Student: The target is a DUF596 domain-containing protein from Gluconobacter.

Target sequence: MPAFTDAQVRNWIEYGGDDLYLFYSTVTDESFPELDPHEKRELFLEVLEYCLQKRYLLLKAHPEFVAYKYSTMRPGEKGNPKQPHTPKEFVEYFRISWPDPAQSKDYDIDVVINLEMGGRMWWAIDGNEPTEWFNDYPENFQWPRKNNPG

Starting binder sequence: MTRKERKERRYRILGPNADKIIEDLRKAIYKLAEIKFELEKIQNGDVGEEFSEELDDLIDEVNETIRKIFDILKEL

Co-folded model of the target and the binder:
């Protein structure tokens, strides 16, 4: 796995766009195009963990996405889904549902979907406080409730 | 392009509601992903081959729509 520096991470944050997939693409596809999908996944997850540990990045997963993700994407891991809170928990949250490049009809889109299901994100690197939007999921947002076990 | 320059360009292209428009495009992707997951859940059940092929076509259309929205977001 390629090593990275704080300066590289700060540059990726500045030029990589305002969502996790654009950040993923900047860190992996644009910076290390020679890596295979497994290596790109692990590099991104290491960089993500670093950003969360340094508090450059704040993430807030929506509880309904957490429950839906476990029920639809990981049938073999049928434990009680938990909100990710720590950097390592967020890394695992994305890893368990990461698409299999050998099985996916459209791998790039499946990666987009996996990362967009991360909820809300805020780049805190410049000391900016997150907006009320980041903290305030719509109260009337409701995942359709099903009687069918997931 | 820096984060600040991208925000200024978005305001220029989309107007004063740029942040809301960008957010709504991302929400559209979320809703399409939800539809895709429901179609896949049906397909993974005990359905016949012909119906499974119809679901493949629908899933392909959803994926293409997600790609088009994301390509718009990449250029904004």
């Amino acid at each position: 796995m390629p090593a990275f520096t704080d300066a590289q991470v700060r540059n990726w944050i500045e030029y990589g766009g305002d969502d996790l997939y654009l950040f993923y693409s900047t860190v992996t596809d644009e910076s290390f195009p020679e890596l295979d999908p497994h290596e790109k996944r692990e590099l991104f997850l290491e960089v993500l963990e670093y950003c969360l540990q340094k508090r450059y990045l704040l993430l807030k997963a929506h509880p309904e996405f957490v429950a839906y993700k476990y029920s639809t994407m990981r049938p073999g891991e049928k434990g009680n889904p938990k909100q990710p809170h720590t950097p390592k928990e967020f890394v695992e949250y994305f890893r368990i549902s990461w698409p299999d490049p050998a099985q996916s009809k459209d791998y790039d889109i499946d990666v987009v979907i996996n990362l967009e299901m991360g909820g809300r994100m805020w780049w805190a690197i410049d000391g900016n406080e997150p907006t009320e939007w980041f903290n305030d999921y719509p109260e009337n947002f409701q995942w359709p409730r099903k009687n069918n076990p997931g | 392009m820096t984060r600040k320059e991208r925000k200024e360009r978005r305001y220029r292209i989309l107007g004063p509601n740029a942040d809301k428009i960008i957010e709504d495009l991302r929400k559209a992707i979320y809703k399409l992903a939800e539809i895709k997951f429901e179609l896949e859940k049906i397909q993974n059940g005990d359905v016949g081959e012909e119906f499974s092929e119809e679901l493949d076509d629908l899933i392909d259309e959803v994926n293409e729509t997600i790609r088009k929205i994301f390509d718009i977001l990449k250029e904004l």

Tutor: All the structures and binding effects here come from computation rather than measurement.

Student: What does K4R do in the binder's first helix?

Tutor: Predicted affinity is about the same. Lysine only grazes the target's E14, and arginine finds no lasting partner. Both are positive and neither contributes much contact, so little seems at stake. The starting design remains the parent sequence.

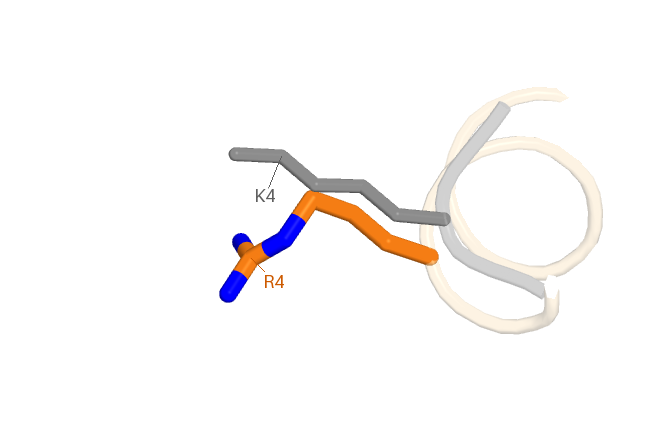
K4R has no target residue near enough to draw; in the close-ups, old side chains are gray, new ones orange and target residues blue. Dashes in these pictures mark polar contacts in a single prediction; some don't hold up in repeat predictions, and the text doesn't count them.

Student: And R6N, in the same helix?

Tutor: It lowers predicted affinity, so R6 stays. The arginine brushes the target from E14 to D18, while asparagine makes no consistent contact. The shorter side chain probably cannot reach that stretch.

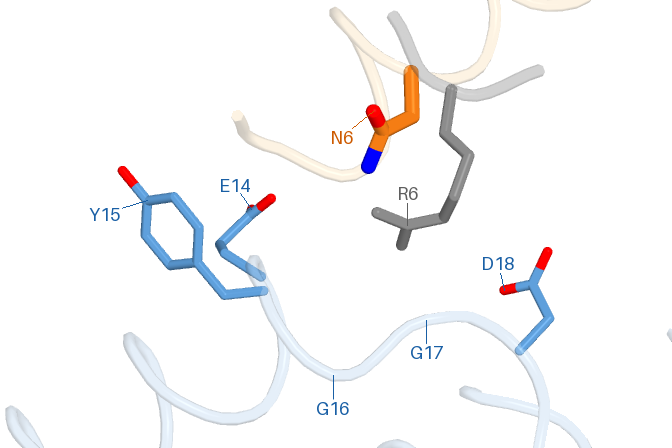
R6N is shown with target residues E14 through D18.

Student: What about I29L in the second helix?

Tutor: Predicted affinity is lower, and the change is dropped. Isoleucine lightly touches the target's E116, and leucine loses that touch. The binder's N63 and I66 also lose their packing against target I109 and I113, respectively. Moving the side chain's branch point may disturb how the binder's helices sit together.

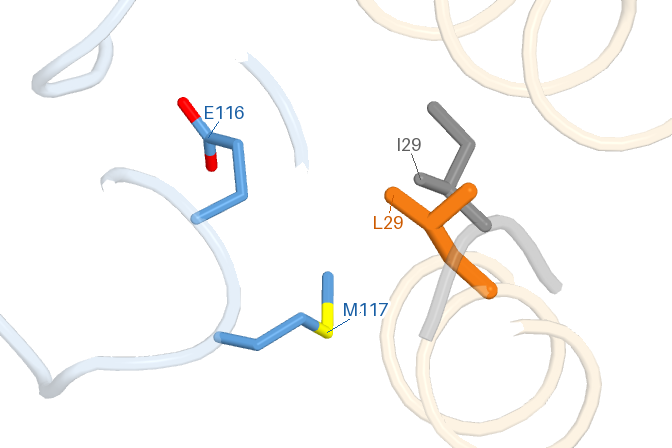
I29L is shown with target E116 and M117.

Student: How does the pair R3A/E34M fare?

Tutor: Predicted affinity is essentially unchanged, so neither is kept. Alanine retains the backbone-to-backbone hydrogen bond with target E14 but gives up arginine's packing against target I13, E14 and W123. Position 34 trades target W143 for Y68, and the binder's F70 loses contact with target L22. The two changes could each be minor or could offset one another.

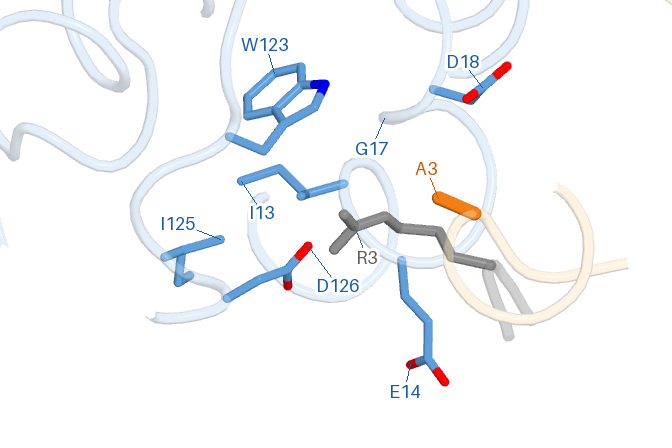
R3A is shown with target residues including I13, E14 and W123.

Student: What happens with R26H/Y30R in the second helix?

Tutor: Predicted affinity is higher, and this becomes the parent sequence. R26 had a salt bridge to target D19; histidine instead rests against D19 and E116 and hydrogen-bonds to E116. Y30 only skimmed E116, whereas arginine forms a salt bridge with it and lies against target H62. The binder's I29 now packs against E116 too. Surrounding that acidic side chain with complementary partners plausibly explains the gain, though neither change can be credited alone.

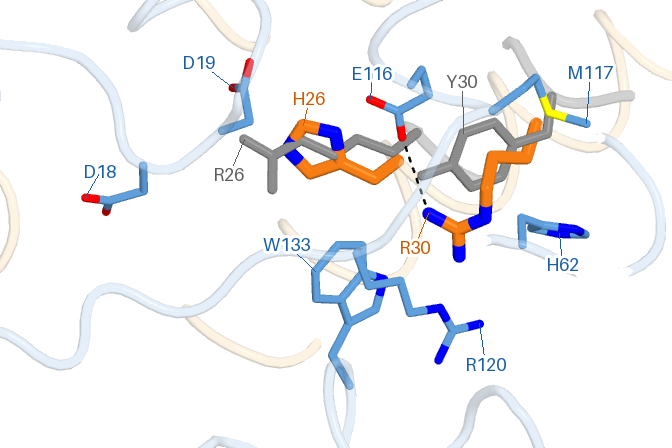
R26H/Y30R is shown with target residues including D19, H62 and E116.

Student: What does R67S do in the third helix?

Tutor: This step gives lower predicted affinity and is discarded. Arginine forms a salt bridge with target D106 and lies along I109. Serine is neutral and short, leaving only a faint touch on I109. The binder's R3 gains contact with target W123, but that apparently does not make up the loss.

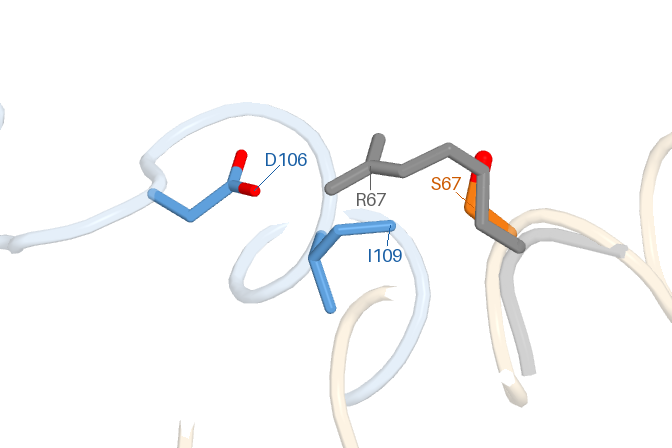
R67S is shown with target D106 and I109.

Student: Back in the first helix, what about R6M?

Tutor: Predicted affinity holds about level, and R6 stays. In this parent sequence, arginine hydrogen-bonds to the backbone of target Y15; methionine rests against G17 instead. The binder's R3 also shifts from target E14 toward I13, G17 and W123. Taken with R6N, this suggests that reach matters more than charge at position 6.

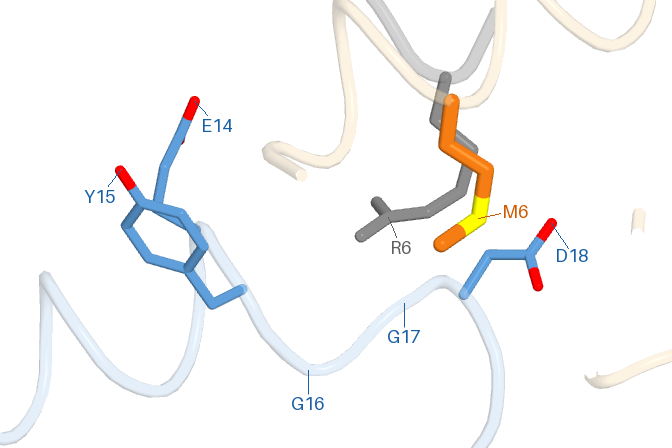
R6M is shown with target residues E14 through D18.

Student: How about F70Y in the third helix?

Tutor: It raises predicted affinity and joins the parent sequence. Phenylalanine sits against target Y21 and V112. Tyrosine keeps the Y21 contact and trades V112 for D19, hydrogen-bonding to both D19 and the backbone of target L22. The added hydroxyl seems to suit a site with polar partners beside an aromatic surface.

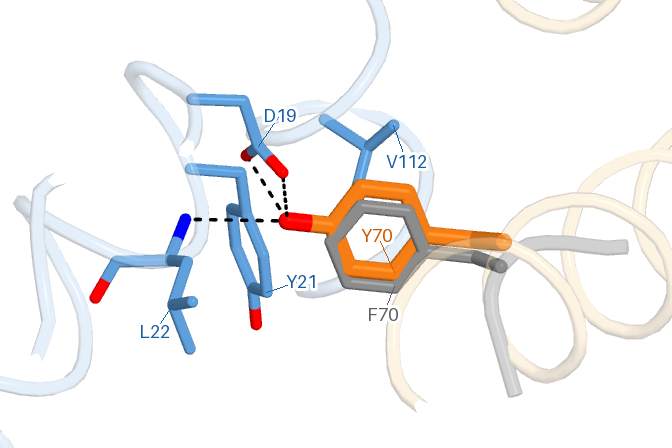
F70Y is shown with target D19, Y21, L22 and V112.

Student: What comes of K41D/D56N?

Tutor: There is no clear shift in predicted affinity, so the pair is not kept. K41, in the second helix, has no regular partner, and aspartate just grazes target Y68. In the third helix, asparagine gives up D56's salt bridge to target K105, while the binder's K74 gains contact with target L22. That bridge may be dispensable, or its loss may be masked.

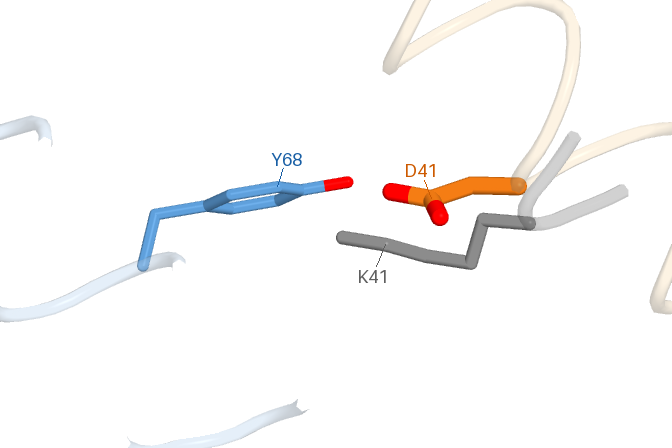
K41D is shown with target Y68.

Student: And K41D by itself?

Tutor: Again predicted affinity is about the same, and K41 stays. Aspartate makes the same glancing contact with target Y68. Since this change does little alone, it probably was not hiding a large cost from D56N.

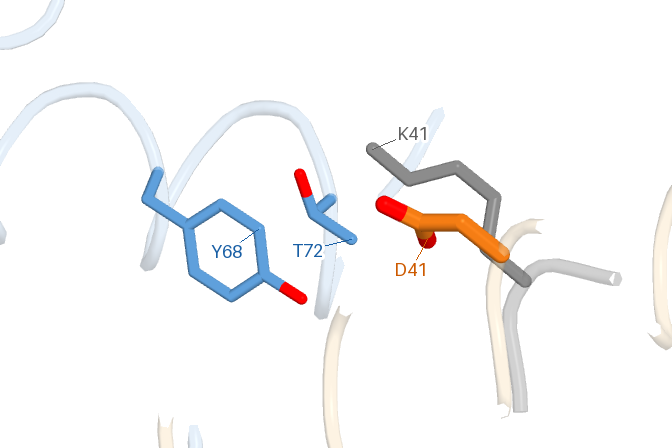
K41D is shown with target Y68 and T72.

Student: What does R67F do?

Tutor: Predicted affinity is much lower, so R67 remains. Phenylalanine still lies against target I109 but cannot form the salt bridge to D106. Serine lost that bridge too, which points to the charge being important. The contacts don't explain why phenylalanine fares so much worse, though a bulky nonpolar ring may fit poorly beside an aspartate.

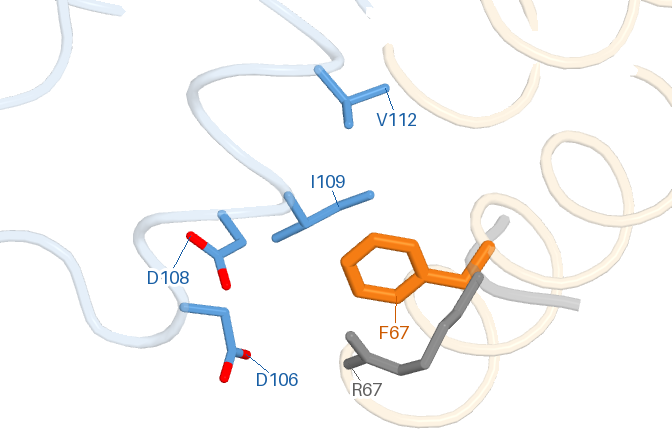
R67F is shown with target D106, D108, I109 and V112.

Student: What about E34V/K41D in the second helix?

Tutor: Predicted affinity hardly moves, and the parent sequence stands. Neither original residue has a consistent partner in this parent. Valine meets target P144, and aspartate hydrogen-bonds to target Y68. New contacts evidently need not improve a prediction, perhaps because these lie at the edge of the interface.

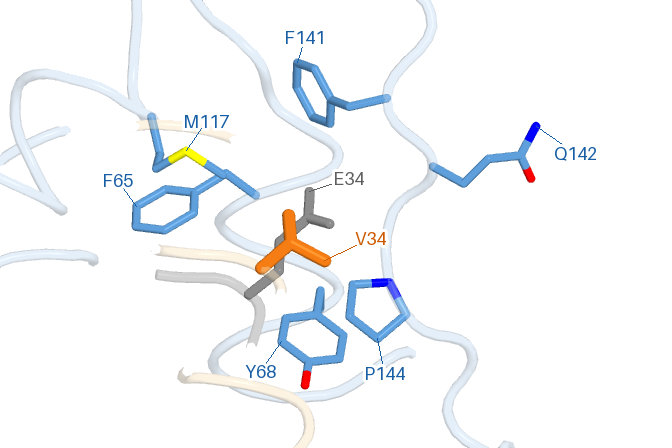
E34V is shown with target residues including Y68, M117 and P144.

Student: And E38N, in that same helix?

Tutor: It leaves predicted affinity similar and is not carried forward. Glutamate makes no lasting contact, and asparagine only brushes target Y68, probably too lightly to matter.

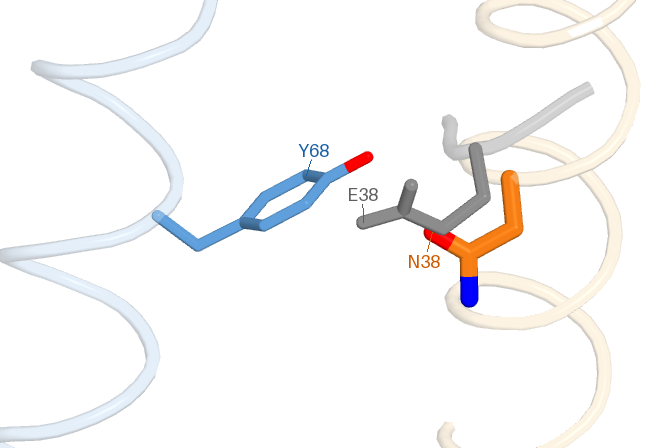
E38N is shown with target Y68.

Student: How does N63D fare in the third helix?

Tutor: Predicted affinity is roughly unchanged, so N63 stays. The two residues have nearly the same shape, and both rest against target I109. Aspartate brings a negative charge close to target D110, but any repulsion appears to be tolerated.

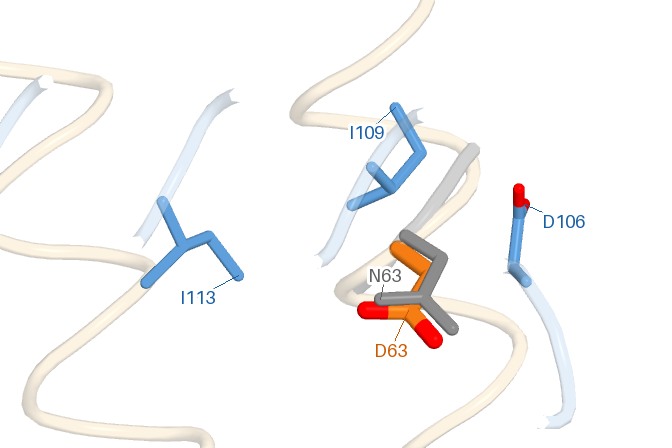
N63D is shown with target D106, I109 and I113.

Student: What about M1D, at the binder's N-terminus?

Tutor: Predicted affinity stays about where it was, and M1 is retained. Either residue just skims target E14 and Y15, suggesting this end is loosely engaged. Elsewhere, the binder's D56 gains a backbone hydrogen bond with target K105, to no evident benefit.

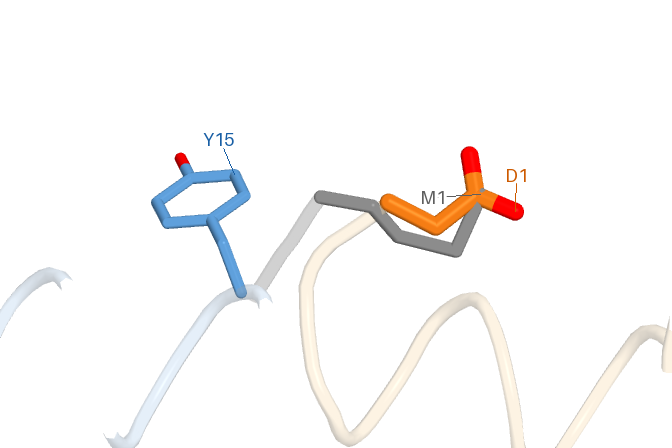
M1D is shown with target Y15.

Student: What happens with Y70W?

Tutor: Predicted affinity is lower, and tyrosine stays. Tryptophan lies against target D19, Y21 and V112 but loses the hydrogen bonds to D19 and the L22 backbone. Phenylalanine lacked them too, so the hydroxyl probably matters more here than ring size.

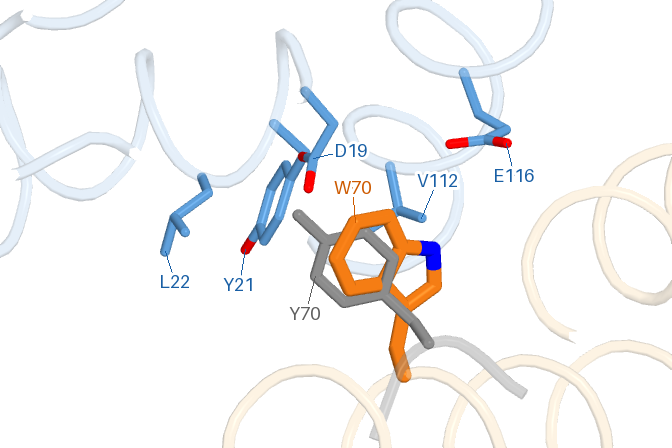
Y70W is shown with target residues including D19, Y21, L22 and V112.

Student: Which design comes out best overall?

Tutor: The one carrying R26H/Y30R/F70Y. Its predicted affinity is much higher than the starting design's, and its interface is modelled with confidence.

Final binder sequence: MTRKERKERRYRILGPNADKIIEDLHKAIRKLAEIKFELEKIQNGDVGEEFSEELDDLIDEVNETIRKIYDILKEL

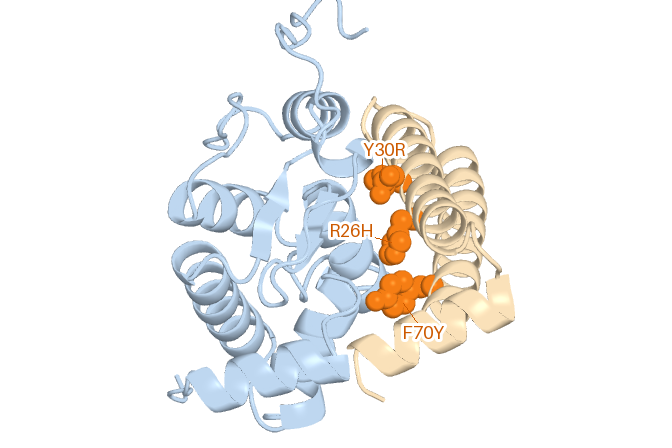
The final complex shows the target in pale blue and the binder in pale orange, with orange spheres marking side chains that differ from the start.

Student: So what does this target want from a binder?

Tutor: The predictions favor hydrogen-bond donors and positive charges aimed at its acidic residues, around a nonpolar patch. On the binder, that means H26 and R30 together at target E116, a long positive side chain at 67 for target D106, and tyrosine at 70 for target D19 and the L22 backbone. Isoleucine is preferred to leucine at 29, and position 6 seems to need a long side chain.

The binder's A33, F37 and I66 cover the nonpolar patch around target I109, I113 and M117. Its R10, K36 and D60 form salt bridges with target D18, D110 and K105, respectively. Those six positions are never varied, so their importance is inferred only from contacts.

The predictions argue against shortening R6, removing the charge at 67, especially with phenylalanine, and using a ring without the hydroxyl at 70. The changes tried at binder positions 1, 4, 34, 38, 41 and 63 bring no clear predicted gain.